User: What surface does the binder cover on this bacterial reactive intermediate/imine deaminase?
Target: MNLNKKIIKTDKAPLPIGSYNQGVVANGFIFTAGQIAIDSATGKLVEGSFKDRVEQVFNNLENILKAGGSDLSRVVKFTVFLTDISRYAEVNEVFNYRLAEDSAPARSLLEASNLPAGTDVEIECVAVINE
Starting minibinder: GKRRKPVALGAEIYDPEDPNEPPTVTVYFINENGAYERVVLRVKSFKKFAAQFPLEFLEQLEEELKKVPKSSKYLDKLLKLVREAIEEKRRQ

Folding the sequences together gives this model.
Amino acid sequence: MNLNKKIIKTDKAPLPIGSYNQGVVANGFIFTAGQIAIDSATGKLVEGSFKDRVEQVFNNLENILKAGGSDLSRVVKFTVFLTDISRYAEVNEVFNYRLAEDSAPARSLLEASNLPAGTDVEIECVAVINE
Amino acid sequence: GKRRKPVALGAEIYDPEDPNEPPTVTVYFINENGAYERVVLRVKSFKKFAAQFPLEFLEQLEEELKKVPKSSKYLDKLLKLVREAIEEKRRQ
Repeated sequence: MNLNKKIIKTDKAPLPIGSYNQGVVANGFIFTAGQIAIDSATGKLVEGSFKDRVEQVFNNLENILKAGGSDLSRVVKFTVFLTDISRYAEVNEVFNYRLAEDSAPARSLLEASNLPAGTDVEIECVAVINE
Repeated sequence: GKRRKPVALGAEIYDPEDPNEPPTVTVYFINENGAYERVVLRVKSFKKFAAQFPLEFLEQLEEELKKVPKSSKYLDKLLKLVREAIEEKRRQ
């Protein structure tokens, strides 16, 4: 079904390169593009620990969700891409910190050969819009 | 709610026809938040993945791997790896 779409743009998350959008709202859901750990204030990938990069990805997702009338508590699906599967437990540590204990979004996690800008983590999500 | 022990639900093995494409394994489970999760990873990475899970999950994962068709080219390797992970957890 072709739907009314709302394009979400915010300067509090990295601006897209090319023809895609940070997020799209349709039918009461927001769909984000994959986010990597670029800090929108510096324009550069966060150089710290792996968990620092996962934290920045969550910040980027959160800012896109808020701009589209949602938030992390309303996420129903995450898709996670990792280049190094040994980092799985570290991903979980950040998820557990950033999400409420009774939040139970479905999740797909995939080991990828490469990610944009040579980074090691990328996450996208789908969330329900606030009423 | 509190974090839960993960529960293995199933596994699938992909053996590509293209020799340049790596074989993968998909693991299906209920994660520590009680939600459905799937993880897709290269067979060569399976040991590093399995090492991050508790003993009970690994025992369940072994049982799910036994259900994969025996014609799968990488099944014996994955069974060996999960059994090694089980033994390592039992020593801890």

Model: It covers an exposed strand edge and the helical surface beside it. The binder's third strand, around Y36 to R42, pairs with target R107 to E111, while its first helix meets target I85 to A89. Every structure and binding outcome here is computed rather than measured.

User: Does E37Q make it a better binder?

Model: No, it is predicted to be a worse one. Binder E37, on the pairing strand, forms a salt bridge with target R107 and a hydrogen bond with Y88. Glutamine still hydrogen-bonds to R107 but loses the charge pairing and the Y88 contacts, suggesting that the carboxylate matters. The starting design remains the reference.

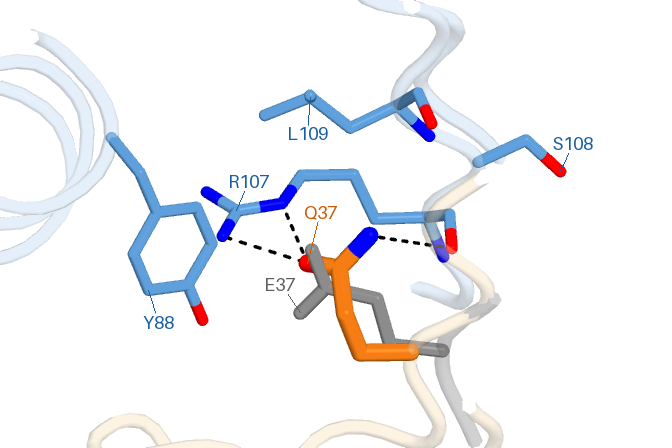
E37Q near target Y88 and R107, with the old side chain gray, the new one orange and target residues blue. Throughout, dashed lines are the polar contacts of just the one model drawn; only those that persist from model to model count as bonds in the text.

User: Does E32D+R42A strengthen binding?

Model: No, predicted binding stays about the same. Shortening binder loop residue E32 loses its hydrogen bond to target N96. At the strand's end, alanine gives up R42's salt bridge to target E111 and hydrogen bond to S113, but keeps the backbone bond to E111. Those side-chain interactions appear dispensable.

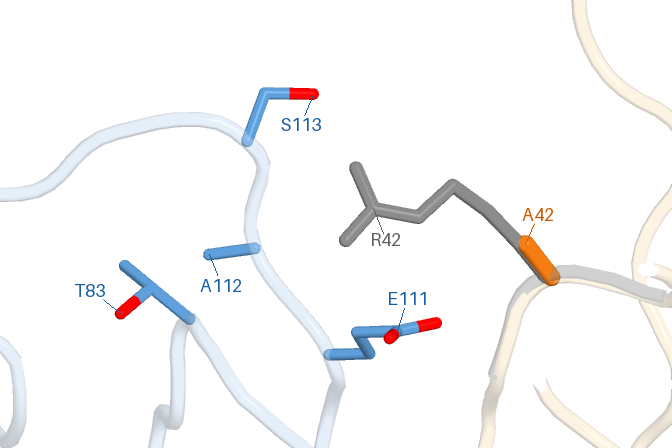
R42A beside target E111 and S113.

User: Which binds more tightly, E32D alone or the reference?

Model: Neither; they look equivalent in the prediction. The aspartate hydrogen-bonds to target N92 instead of N96, so this loop seems able to use either asparagine.

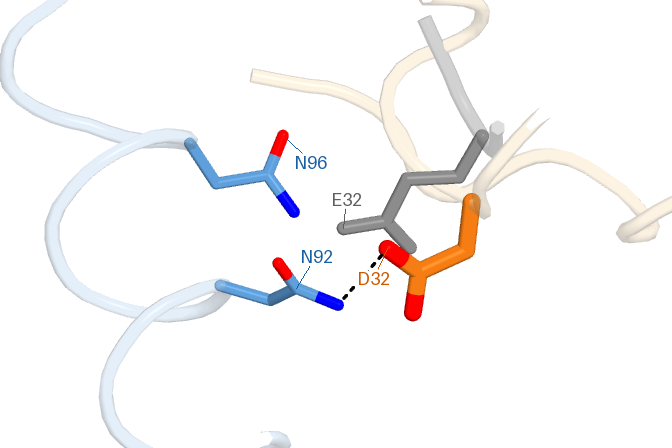
E32D near target N92 and N96.

User: Does L41R+Q52N improve recognition of the target?

Model: No, predicted recognition is far worse, with no reliable placement of the binder. Its strand residue L41 normally rests against target I85 and E111, while helix residue Q52 hydrogen-bonds to the backbone of I85, Y88 and A89. Arginine may crowd a greasy contact with charge, and asparagine may fall short of that backbone. Either could be responsible.

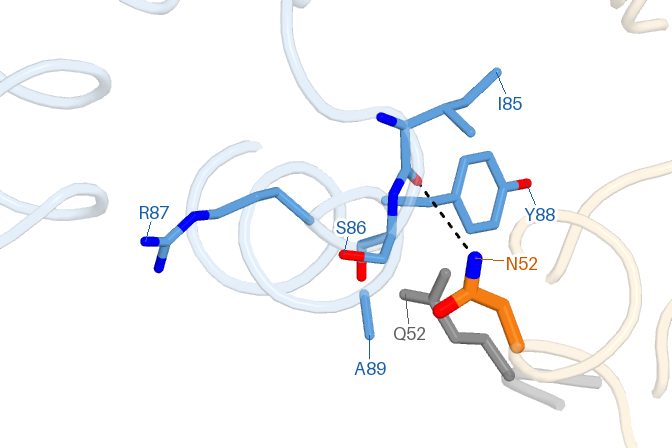
Q52N beside target I85, Y88 and A89.

User: Is the R42L variant a better binder?

Model: No, it is predicted to be no different. Leucine keeps the backbone bond and packing against target E111, without the salt bridge or the bond to S113. Again, binder position 42 seems not to need a positive charge.

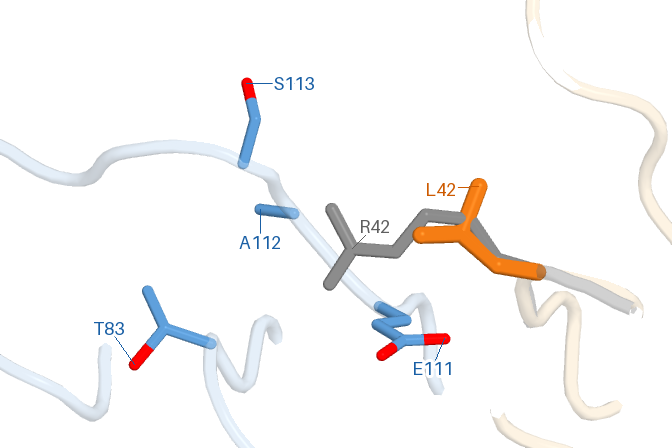
R42L near target E111 and S113.

User: Does L41E+Q52N strengthen binding?

Model: No, modelled binding is much weaker, and no dependable pose emerges. Glutamate would put a negative charge beside target E111 and hydrophobic I85. However, Q52N is present again, so the loss cannot be assigned to binder position 41.

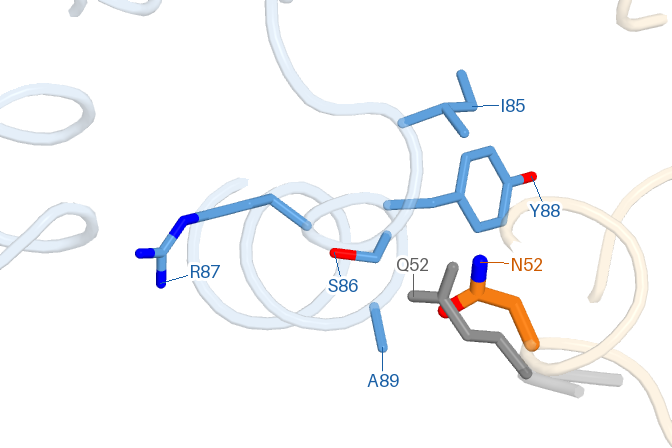
Q52N and the target stretch from I85 to A89.

User: Compare K48P+F49M with the reference: which binds more tightly?

Model: Neither is predicted to have the edge. In the binder's helix, proline loses most of K48's contact with target S86, while methionine takes over F49's packing against I85 and Y88. Binder Q52 also gains a hydrogen bond to the S86 backbone. A flexible hydrophobic side chain can apparently stand in for the ring.

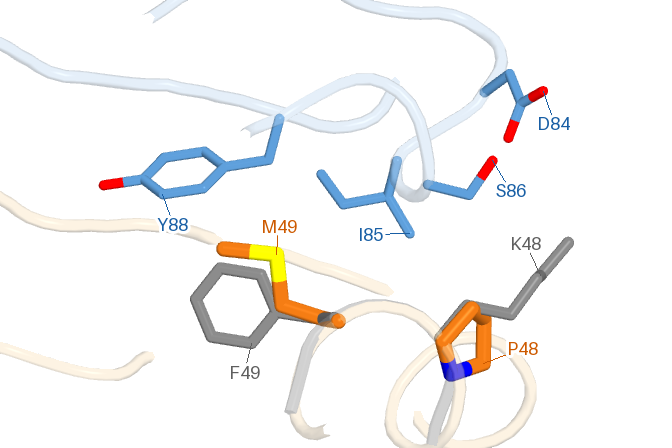
K48P+F49M facing target I85, S86 and Y88.

User: Does V39W+F49W confer improved recognition?

Model: No, computed recognition worsens sharply, and the binder has no convincing pose. Its V39 normally lies against target L109, and F49 against I85 and Y88. The tryptophans may be too bulky for this hydrophobic patch, though their effects cannot be separated.

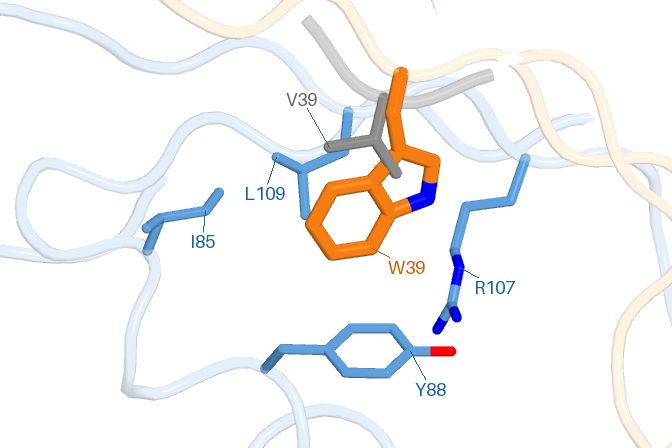
V39W near target I85, Y88 and L109.

User: Does E32M+E37A make a better binder?

Model: No, a far worse one by prediction. In the binder's loop, methionine trades the hydrogen bond to target N96 for packing on N92. On the strand, alanine only grazes R107, losing the salt bridge and the bond to Y88. Given E37Q, I suspect position 37, but E32M could contribute.

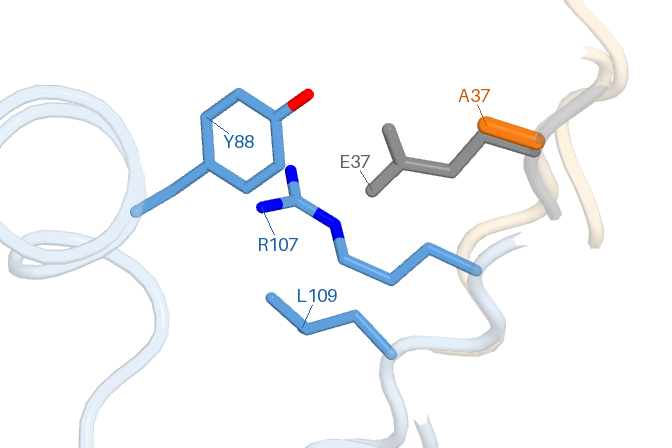
E37A near target Y88 and R107.

User: Does F29M+E37R strengthen binding?

Model: No, expected binding drops steeply, without a trustworthy pose. Binder F29, on the second strand, makes only glancing contact with target Y88 in the reference. E37R would set a positive charge against target R107, so repulsion is plausible, although F29M might also disturb the binder's fold.

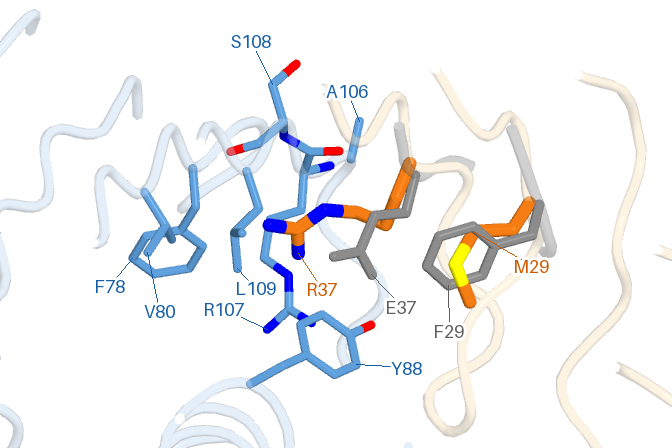
F29M+E37R laid onto the earlier design's pose, near target Y88 and R107.

User: Which holds the target more tightly, R3Y+A35K or the reference?

Model: The reference does, by a wide predicted margin. Binder R3, in the N-terminal loop, packs against target N96 and hydrogen-bonds to its backbone, whereas tyrosine finds no lasting contact. At the start of the pairing strand, lysine touches target A104 as alanine does. The lost contact or the added bulk and charge could be at fault.

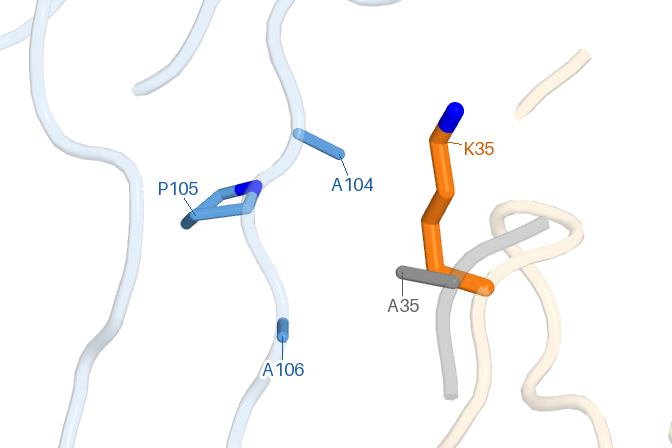
A35K beside target A104 and P105.

User: Does E32M+L41E improve recognition?

Model: No, predicted recognition is much poorer, and the binder's placement is uncertain. Methionine cannot reproduce E32's hydrogen bond to target N96, and glutamate replaces the leucine against I85 and E111. Every variant with a charge at binder position 41 fares badly, but each carries another substitution.

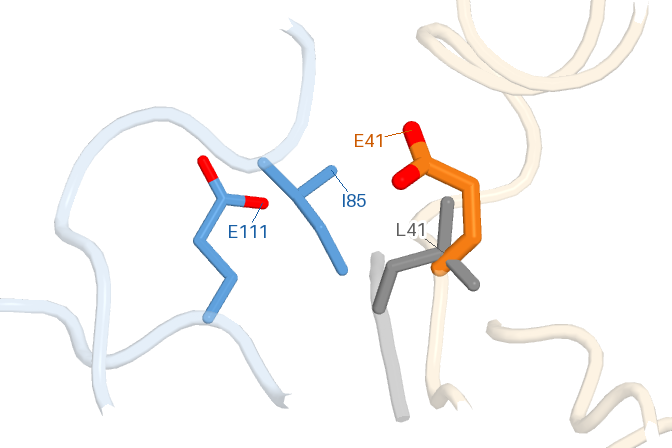
L41E between target I85 and E111.

User: Is R38F+K48Q a better binder?

Model: No, the prediction makes it a worse one. Phenylalanine keeps the binder strand's backbone bonds to target R107 and L109 but loses R38's hydrogen bond to S108. Glutamine touches S86 as K48 does. Since even proline is tolerated at 48 alongside F49M, the ring beside polar S108 is the likelier cause, though this is not isolated.

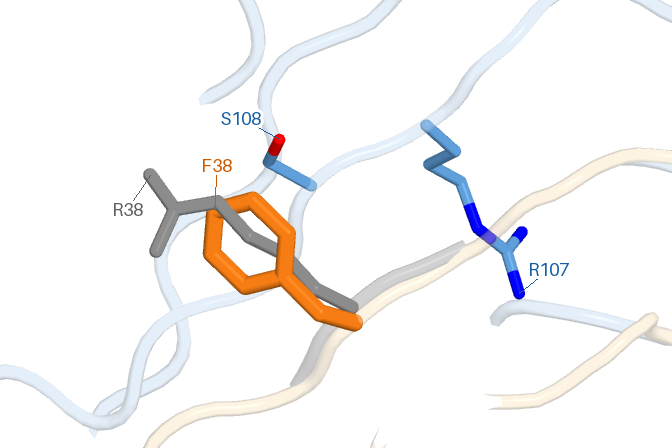
R38F near target R107 and S108.

User: Does E37F+F49N strengthen binding?

Model: No, modelled binding weakens greatly, leaving no credible pose. The binder loses the acid that pairs with target R107, and a small polar side chain replaces the ring against I85 and Y88. Both substitutions plausibly undermine the hold around Y88.

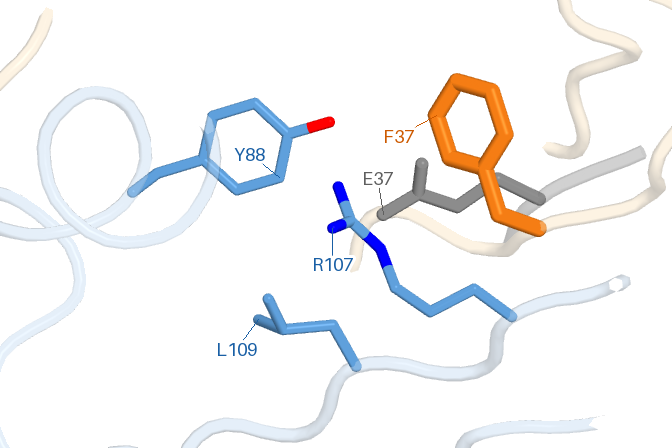
E37F laid onto the earlier design's pose, near target Y88 and R107.

User: Compare R42Y with the reference: which binds more tightly?

Model: The R42Y variant is predicted to, and it becomes the reference. Tyrosine keeps the backbone bond and packing against target E111, without arginine's salt bridge or bond to S113. Its broad ring may fit that surface better, but leucine makes the same contacts with no gain, so contacts alone do not explain the result.

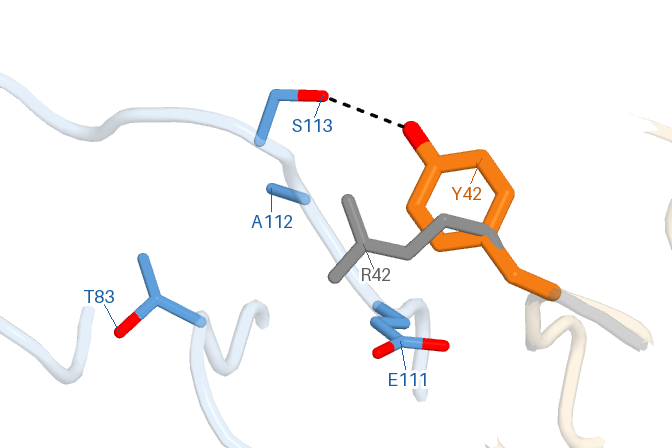
R42Y beside target E111 and S113.

User: Does adding N33Q+A35G improve recognition?

Model: Yes, predicted recognition improves over R42Y alone, and both substitutions are kept. Binder loop residue N33 only brushes target N96, whereas the longer glutamine hydrogen-bonds to it. Glycine gives up most of A35's packing on A104, and binder E32 gains contact with N92. Extra reach and a more flexible turn may let the loop settle closer, but neither substitution can be credited alone.

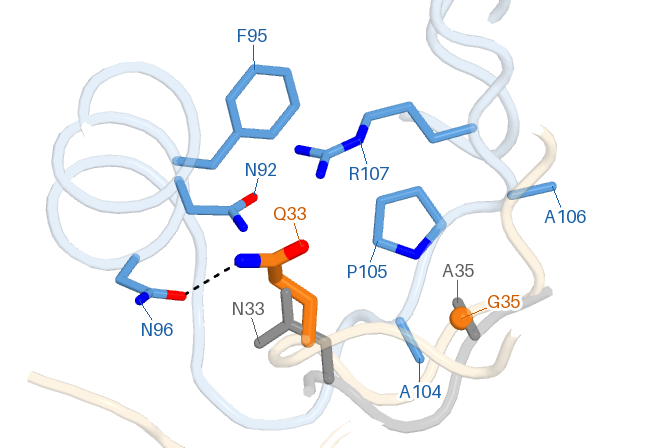
N33Q+A35G near target N92, N96 and A104.

User: Which design is best overall?

Model: The one carrying N33Q+A35G+R42Y, which has a confidently modelled interface and is predicted to bind better than the start.
Final sequence: GKRRKPVALGAEIYDPEDPNEPPTVTVYFINEQGGYERVVLYVKSFKKFAAQFPLEFLEQLEEELKKVPKSSKYLDKLLKLVREAIEEKRRQ

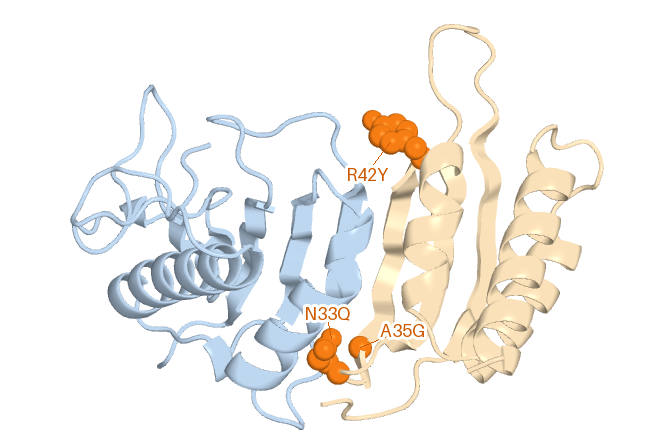
The final complex, with the target pale blue, the binder pale orange and side chains that differ from the start as orange spheres.

User: What does this target want from a binder?

Model: The predictions favor a strand whose backbone pairs with target R107, L109 and E111, with glutamate at binder position 37 to engage R107 and Y88. Beside it, they favor moderately sized hydrophobic side chains: binder V39 against target L109, L41 against I85, and phenylalanine or methionine at 49 against I85 and Y88. Binder Q52 supplies hydrogen bonds to the target's helix backbone.

At the edges, they favor tyrosine at binder position 42, an acid at 32, and glutamine at 33 reaching target N96, together with glycine at 35. Position 48 appears tolerant.

The clearest thing to avoid is losing the negative charge at binder position 37. On the less certain evidence of paired substitutions, the predictions also discourage charge at 41, tryptophans at 39 and 49, asparagine at 49 or 52, phenylalanine at 38, methionine at 32, and R3Y+A35K.